A minibinder against a frog SH2 domain-containing protein

The starting design is a 72-residue minibinder that lays its third strand against an exposed stretch of its target, an SH2 domain-containing protein from Neobatrachia.

Target: MGLESKPWYGGEMERREAEWALRRINKDGCFLVRHSSAQNQSHSYTLAVLYHDHIYNIPIRTAGTLGFSLGKEGKRHEEVFPSIVHLIEHYQIEQLYLVNRQTSERESTALLYPALL

Starting design: MEEIIKKAKKEYKKFAKEIAEKYGYDPETVKLKELFAEKEGDYIRIYFIILPPHGNPPRYHSFKIELKELLQ

Folding the sequences together gives this model.
């Protein structure tokens, strides 16, 4: 699906390297996708987003055999996307909701700036 | 088992119509298509499609229901 050519796909990039790339851009809504640290077989990718000086690492999980869902396991309702590319393109247009764990405040942003140009 | 499936089908249709309204579609004009269900711990997760009118692309969703709610 052209995933390897996307300016937001970091492949095997480690978490610290990904965070450095986001901080180098340092704009709200900058983002990338990387492989997860292989600790859990329920997901293989992570969406990393910088917003208001905080980096959110959101798992991208397989959803049965249909594709991918965004967010941690256990949500009552999930939208399912046929590919990582479709998922990212959706959130480049639609608001992605973020929950700051320390404040419990909900924030939102679209995915605005690919971090690996 | 048949009653559990029937109850689950009623619950997902209600929820799917609410989601269609959230996206601005008239729930009377969209079509819903059930794909499959799978057990997820103490839940059944139903995968389905919302087909909006006028050639808009299908939207894929899932919704989970507690088994305890279905066994009554």
């Amino acid at each position: 699906m052209g995933l390897e050519s996307k300016p937001w796909y970091g492949g095997e990039m480690e978490r610290r390297e990904a965070e450095w790339a986001l901080r180098r851009i340092n704009k709200d809504g900058c983002f990338l996708v990387r492989h997860s640290s292989a600790q859990n077989q329920s997901h293989s990718y992570t969406l990393a987003v910088l917003y208001h000086d905080h980096i959110y690492n959101i798992p991208i999980r397989t959803a049965g055999t249909l594709g991918f869902s965004l967010g941690k396991e256990g949500k009552r309702h999930e939208e399912v996307f046929p590919s990582i590319v479709h998922l990212i393109e959706h959130y480049q247009i639609e608001q992605l909701y973020l929950v700051n764990r320390q404040t419990s405040e909900r924030e939102s942003t679209a995915l605005l700036y690919p971090a690996l140009l | 088992m048949e009653e559990i499936i029937k109850k689950a089908k009623k619950e997902y249709k209600k929820f799917a119509k609410e989601i269609a309204e959230k996206y601005g579609y008239d729930p009377e004009t969209v079509k819903l298509k059930e794909l499959f269900a799978e057990k997820e711990g103490d839940y059944i997760r139903i995968y389905f499609i919302i087909l909006p009118p006028h050639g808009n692309p299908p939207r894929y969703h899932s919704f989970k229901i507690e088994l305890k709610e279905l066994l009554q």

Binder Tyr60, Ser62 and Lys64 pair through their backbones with target Val80, Glu78 and Arg76. The binder's first two strands cover target Leu66, and its first helix rests on target His77. Nothing here is measured: the structures are computed, and the effects on binding are presumably reasonable guesses from structure prediction. Each step mutates the parent, the best design so far, and mutated positions are always the binder's.

Step 1. Arg59His replaces a third-strand arginine that forms a salt bridge with target Glu79. The mutation is predicted to impair binding and is dropped. The variant cannot be placed reliably on the target. Histidine is shorter and mostly neutral, so losing the charge pair is a likely cause.

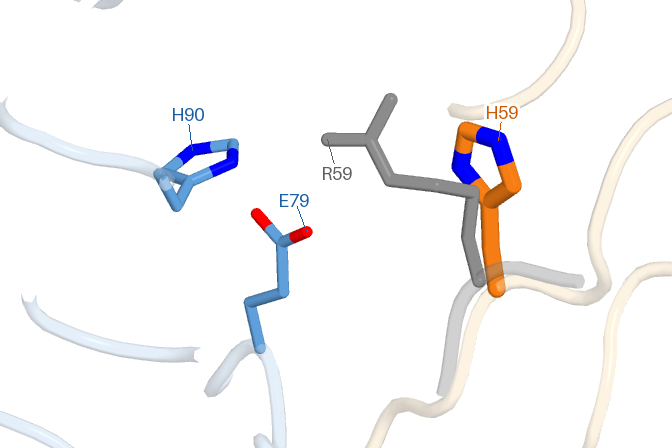
Arg59His near target Glu79 and His90, with the old side chain gray, the new one orange and target residues blue. Throughout, dashed lines are the polar contacts of just the one model drawn; the discussion ignores those that don't recur across predictions.

Step 2. Ile19Leu/Phe36Tyr/Tyr60Val/His61Gly changes residues touching target His77, Leu66, Val80 and His77/Glu79, respectively. The modelled interaction gets weaker, and the parent stays. No trustworthy binding arrangement emerges. Glycine may loosen the pairing strand, but the mutations cannot be judged separately.

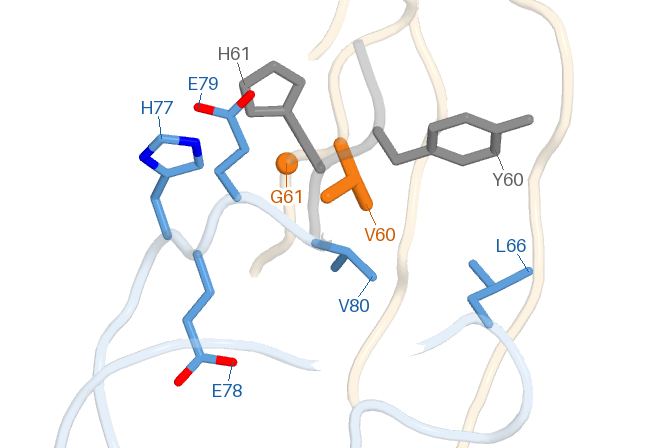
Tyr60Val/His61Gly laid onto the parent's pose, with target Leu66 and His77 through Val80.

Step 3. Phe36Glu/Phe63Ile replaces aromatics lying against target Leu66 and Arg76, respectively. The pair is predicted to improve binding and becomes the parent. Glu36 keeps the Leu66 contact, touches target Gly64 and hydrogen-bonds to target Thr65. Ile63 contacts both Arg76 and His77, and binder Arg45 gains a salt bridge with target Glu78. Less bulky side chains may let the sheet settle closer, though neither mutation is tested alone.

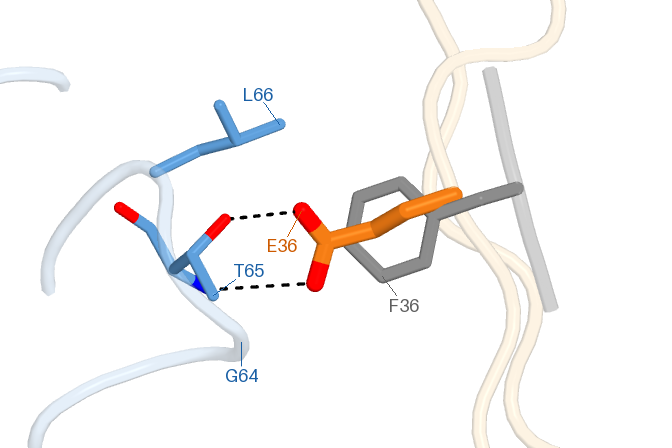
Phe36Glu with target Gly64, Thr65 and Leu66.

Step 4. Arg45Glu/Tyr47Lys alters the second strand, where Arg45 bonds to target Glu78 and the Lys75 backbone, and Tyr47 covers target Ala63, Gly64 and Val80. Predicted binding diminishes, so both are discarded. Glu45 has no lasting partner, Lys47 touches only target Leu66, and binder Glu36 loses its hold on Thr65 and Leu66. An acid probably suits the surroundings of Glu78 poorly, and lysine lacks the ring's broad packing face.

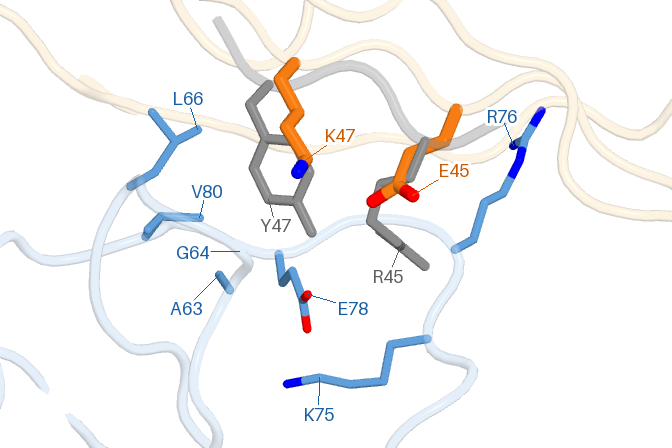
Arg45Glu/Tyr47Lys with target Ala63, Gly64, Leu66, Lys75, Glu78 and Val80.

Step 5. Tyr60Met changes a residue that both pairs with and leans on target Val80. The modelled interaction gets stronger, and Met60 is carried forward. It keeps the backbone bond and extends its packing to target Phe81 and Pro82. A flexible, nonpolar chain seems to follow this hydrophobic patch better than a rigid ring.

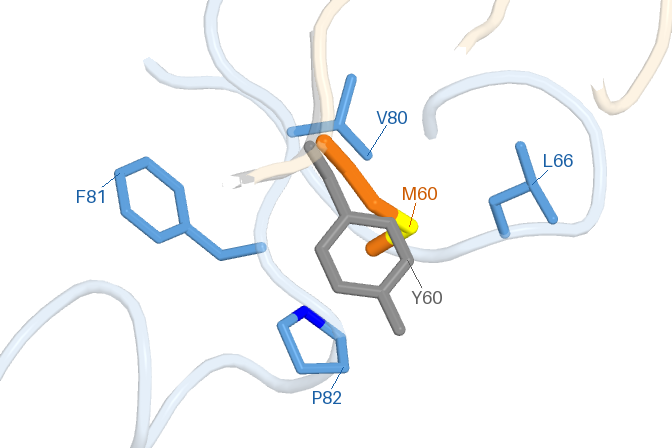
Tyr60Met with target Leu66, Val80, Phe81 and Pro82.

Step 6. Glu36Arg/Lys64Glu reverses the charges of the residue on target Thr65 and Leu66 and the one on target Gly74 and Arg76. This is predicted to diminish binding and is not kept. Arg36 retains only a bond to the Thr65 side chain. Glu64 still pairs with Arg76 but loses the Gly74 backbone, plausibly because a carboxylate cannot donate a hydrogen bond. Binder Tyr47 also leaves target Gly64.

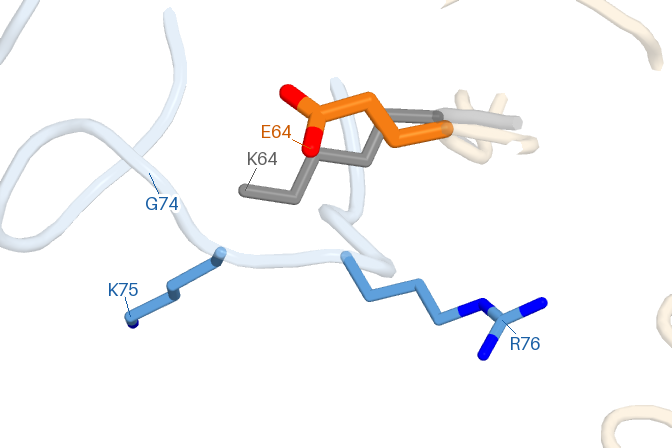
Lys64Glu with target Gly74, Lys75 and Arg76.

Step 7. Phe15Tyr adds a hydroxyl to a first-helix ring that only grazes target Arg76. Predicted binding is essentially unchanged, and the parent stands. Tyr15 does rest against Arg76, but this peripheral contact apparently adds little.

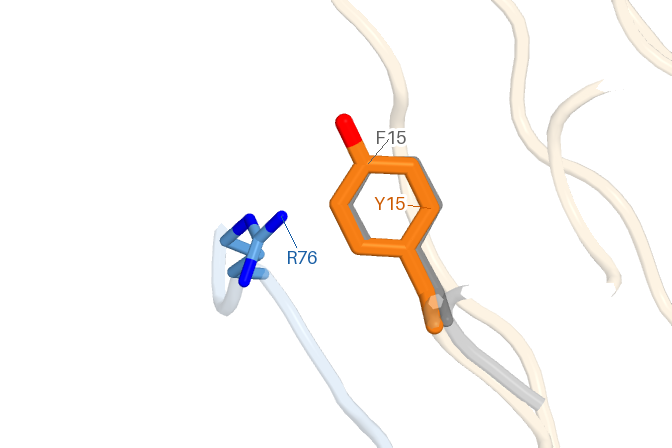
Phe15Tyr with target Arg76.

Step 8. Glu38Gln/His61Gln replaces an acid that brushes target Gly64 and a histidine that touches target His77 and Glu79, hydrogen-bonding to the former. Together they are predicted to boost binding, giving a new parent. Gln38 remains marginal, while Gln61 keeps the His77 bond and the Glu79 contact. The contacts do not explain the gain.

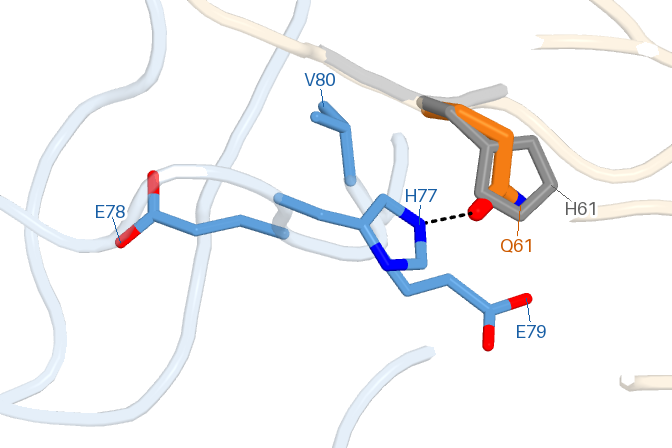
His61Gln with target His77, Glu78, Glu79 and Val80.

Step 9. Arg45Lys/Arg59Lys shortens the side chains that reach target Lys75 and Glu78, and target Glu79, respectively. The modelled interaction weakens, and both arginines stay. Lys45 pairs with target Glu73 but lies near the like charge of target Arg61. Lys59 scarcely reaches Glu79, and binder Gln61 loses its contacts. Charge alone appears insufficient without arginine's length and forked tip.

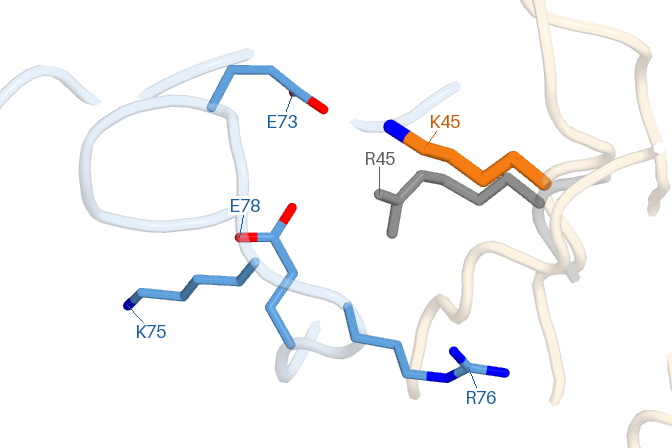
Arg45Lys with target Glu73, Lys75, Arg76 and Glu78.

Step 10. Ile19Val/Lys22Glu/Gln61Phe/Lys64Arg changes two helix residues that respectively contact and skim target His77, plus strand residues on target His77/Glu79 and Gly74/Arg76. The set is predicted to improve binding and is adopted. Val19 and Glu22 both lie against His77, while Phe61 keeps only the Glu79 contact. Arg64 adds packing on Gly74 and further backbone bonding to Arg76, which also gains salt bridges from binder Glu18 and Glu69. A closer grip on this loop may account for the gain, with no single mutation clearly responsible.

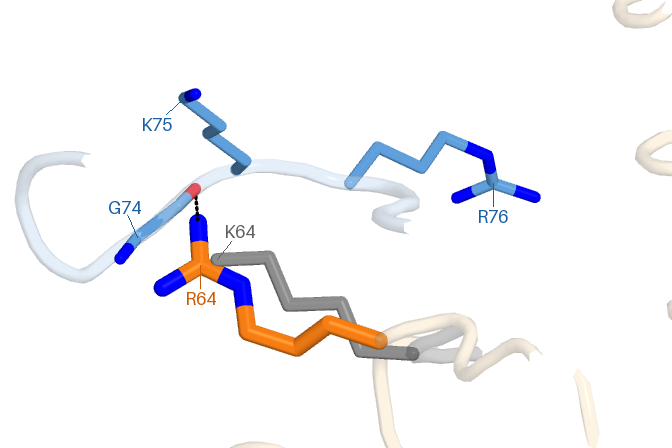
Lys64Arg with target Gly74, Lys75 and Arg76.

Step 11. Leu35Gly/Glu36Met/Met60Tyr/Phe61Tyr alters three residues touching target Leu66, with Glu36 also on Thr65 and Met60 on Val80 and Pro82, and a ring on target Glu79. The modelled interaction gets much weaker, and the set is rejected. Gly35 loses contact, Met36 loses the Thr65 bonds and Tyr60 touches only Val80, while Tyr61 stays on Glu79. Thinner hydrophobic cover probably contributes, consistent with step 5.

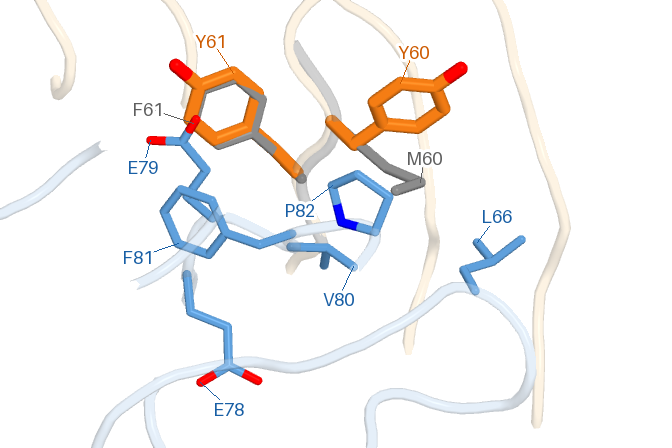
Met60Tyr/Phe61Tyr with target Leu66 and Glu78 through Pro82.

Step 12. Ile63Met unbranches the side chain lying on target Arg76 and His77. It makes little difference to predicted binding, so Ile63 remains. Met63 touches only His77, and binder Glu18 loses its salt bridge while Glu22 gains a hydrogen bond to His77. The changes may roughly cancel.

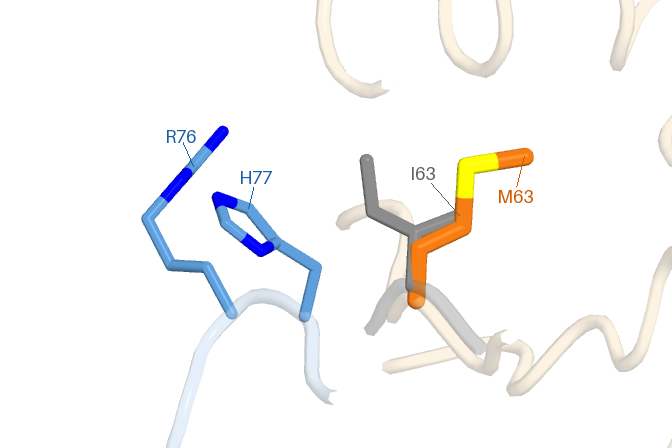
Ile63Met with target Arg76 and His77.

Step 13. Glu36Ala trims the side chain that bonds to target Thr65 and leans on Leu66. The modelled interaction holds about level, and the parent is retained. Ala36 makes no hydrogen bonds there and hardly reaches Leu66. The Thr65 bonds therefore look dispensable and are unlikely to explain step 3 on their own.

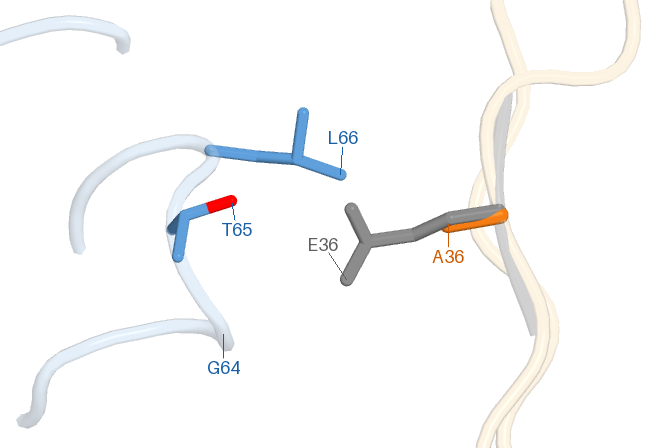
Glu36Ala with target Gly64, Thr65 and Leu66.

Step 14. Arg45Met/Arg59His/Ile63Tyr/Glu69Ser replaces the partners of target Lys75, Glu79, Arg76/His77 and Arg76, respectively. Predicted binding falls sharply, and none is kept. Met45 and Ser69 disengage, His59 offers Glu79 only a hydrogen bond, and Tyr63 keeps its predecessor's contacts. Binder Glu18 also releases Arg76, so the combined loss of salt bridges is a likely cause.

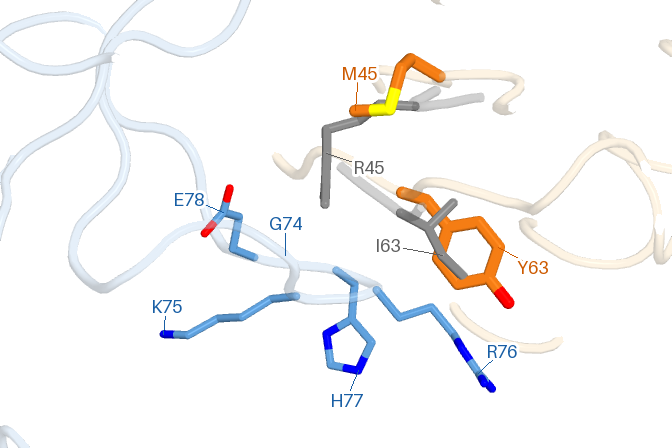
Arg45Met/Ile63Tyr with target Gly74 through Glu78.

Step 15. Leu35Arg/Glu36Phe/Arg59Asn/Ile65Tyr changes both first-strand residues on target Leu66, the partner of target Glu79 and a residue at the fringe of target Arg76. The combination is predicted to impair binding severely and is set aside. Arg35 and Phe36 still touch Leu66, and Tyr65 stays peripheral. Asn59 loses Glu79, and binder Glu18, Val19 and Glu22 lose their contacts. The missing arginine and the charge placed beside Leu66 may both matter.

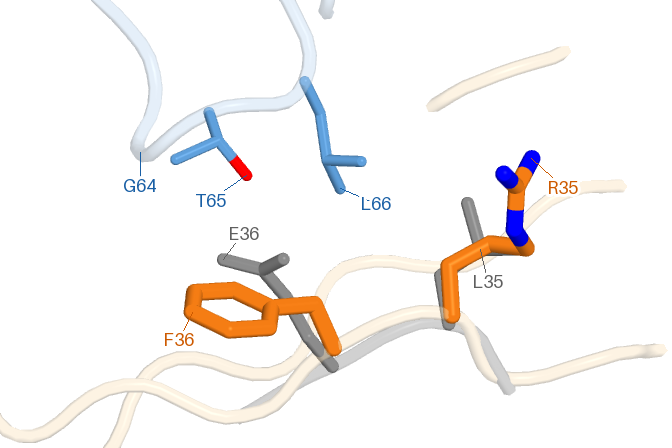
Leu35Arg/Glu36Phe with target Gly64, Thr65 and Leu66.

Step 16. Glu22His/Tyr23Asp/Glu36Asp/Ser62Thr changes helix residues that respectively contact and graze target His77, the partner of target Thr65 and a residue paired with target Glu78. The modelled interaction gets weaker, leaving the parent in place. Thr62 keeps the pairing and adds packing on Glu78 and Val80, but the other three make no lasting contact. Binder Glu18, Val19 and Arg45 also let go, which probably outweighs the added packing.

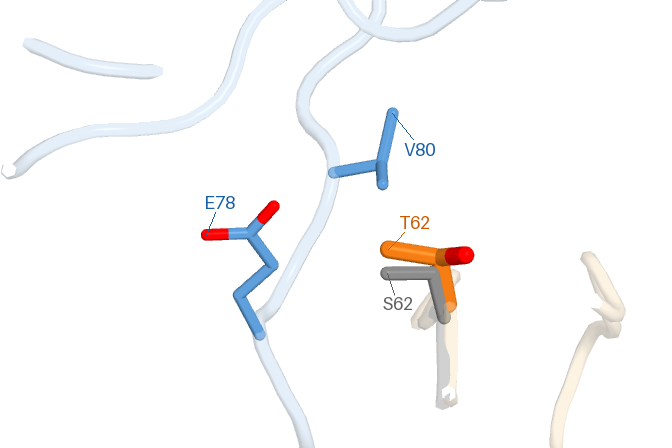
Ser62Thr with target Glu78 and Val80.

The best design is the one from step 10, carrying Ile19Val/Lys22Glu/Phe36Glu/Glu38Gln/Tyr60Met/His61Phe/Phe63Ile/Lys64Arg. Its interface is confidently modelled, and it is predicted to bind far better than the start.

Final design: MEEIIKKAKKEYKKFAKEVAEEYGYDPETVKLKELEAQKEGDYIRIYFIILPPHGNPPRMFSIRIELKELLQ

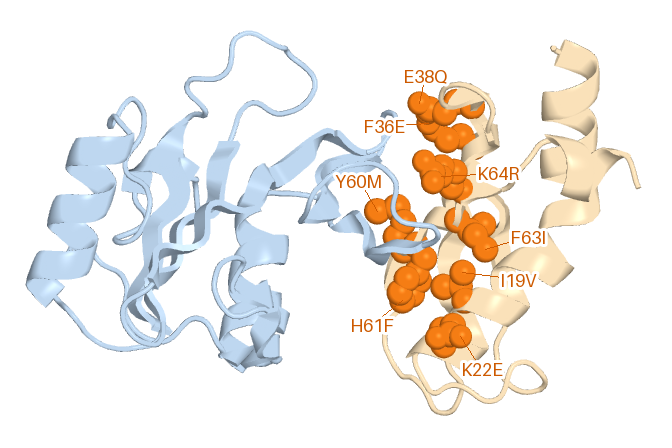
The final complex, with the target pale blue, the binder pale orange and side chains that differ from the start as orange spheres.

The predictions favor a binder that pairs positions 60, 62 and 64 with the backbones of target Val80, Glu78 and Arg76. They favor methionine over tyrosine at 60, with binder Leu35 and Tyr47 completing the cover of target Leu66. Arginine is preferred at 59 for target Glu79 and, on evidence from combined mutations, at 45 and 64 for the backbones of target Lys75 and Gly74. The best model also has binder Glu18 and Glu69 around target Arg76, Val19 and Glu22 on target His77, and Phe61 against target Glu79. There is latitude at binder positions 15 (phenylalanine or tyrosine), 36 (glutamate or alanine) and 63 (isoleucine or methionine). The predictions argue against shortening Arg59 and, less directly, against replacing Arg45, putting an acid at 64, introducing glycine into the contact strands or placing charges at 35 and 47.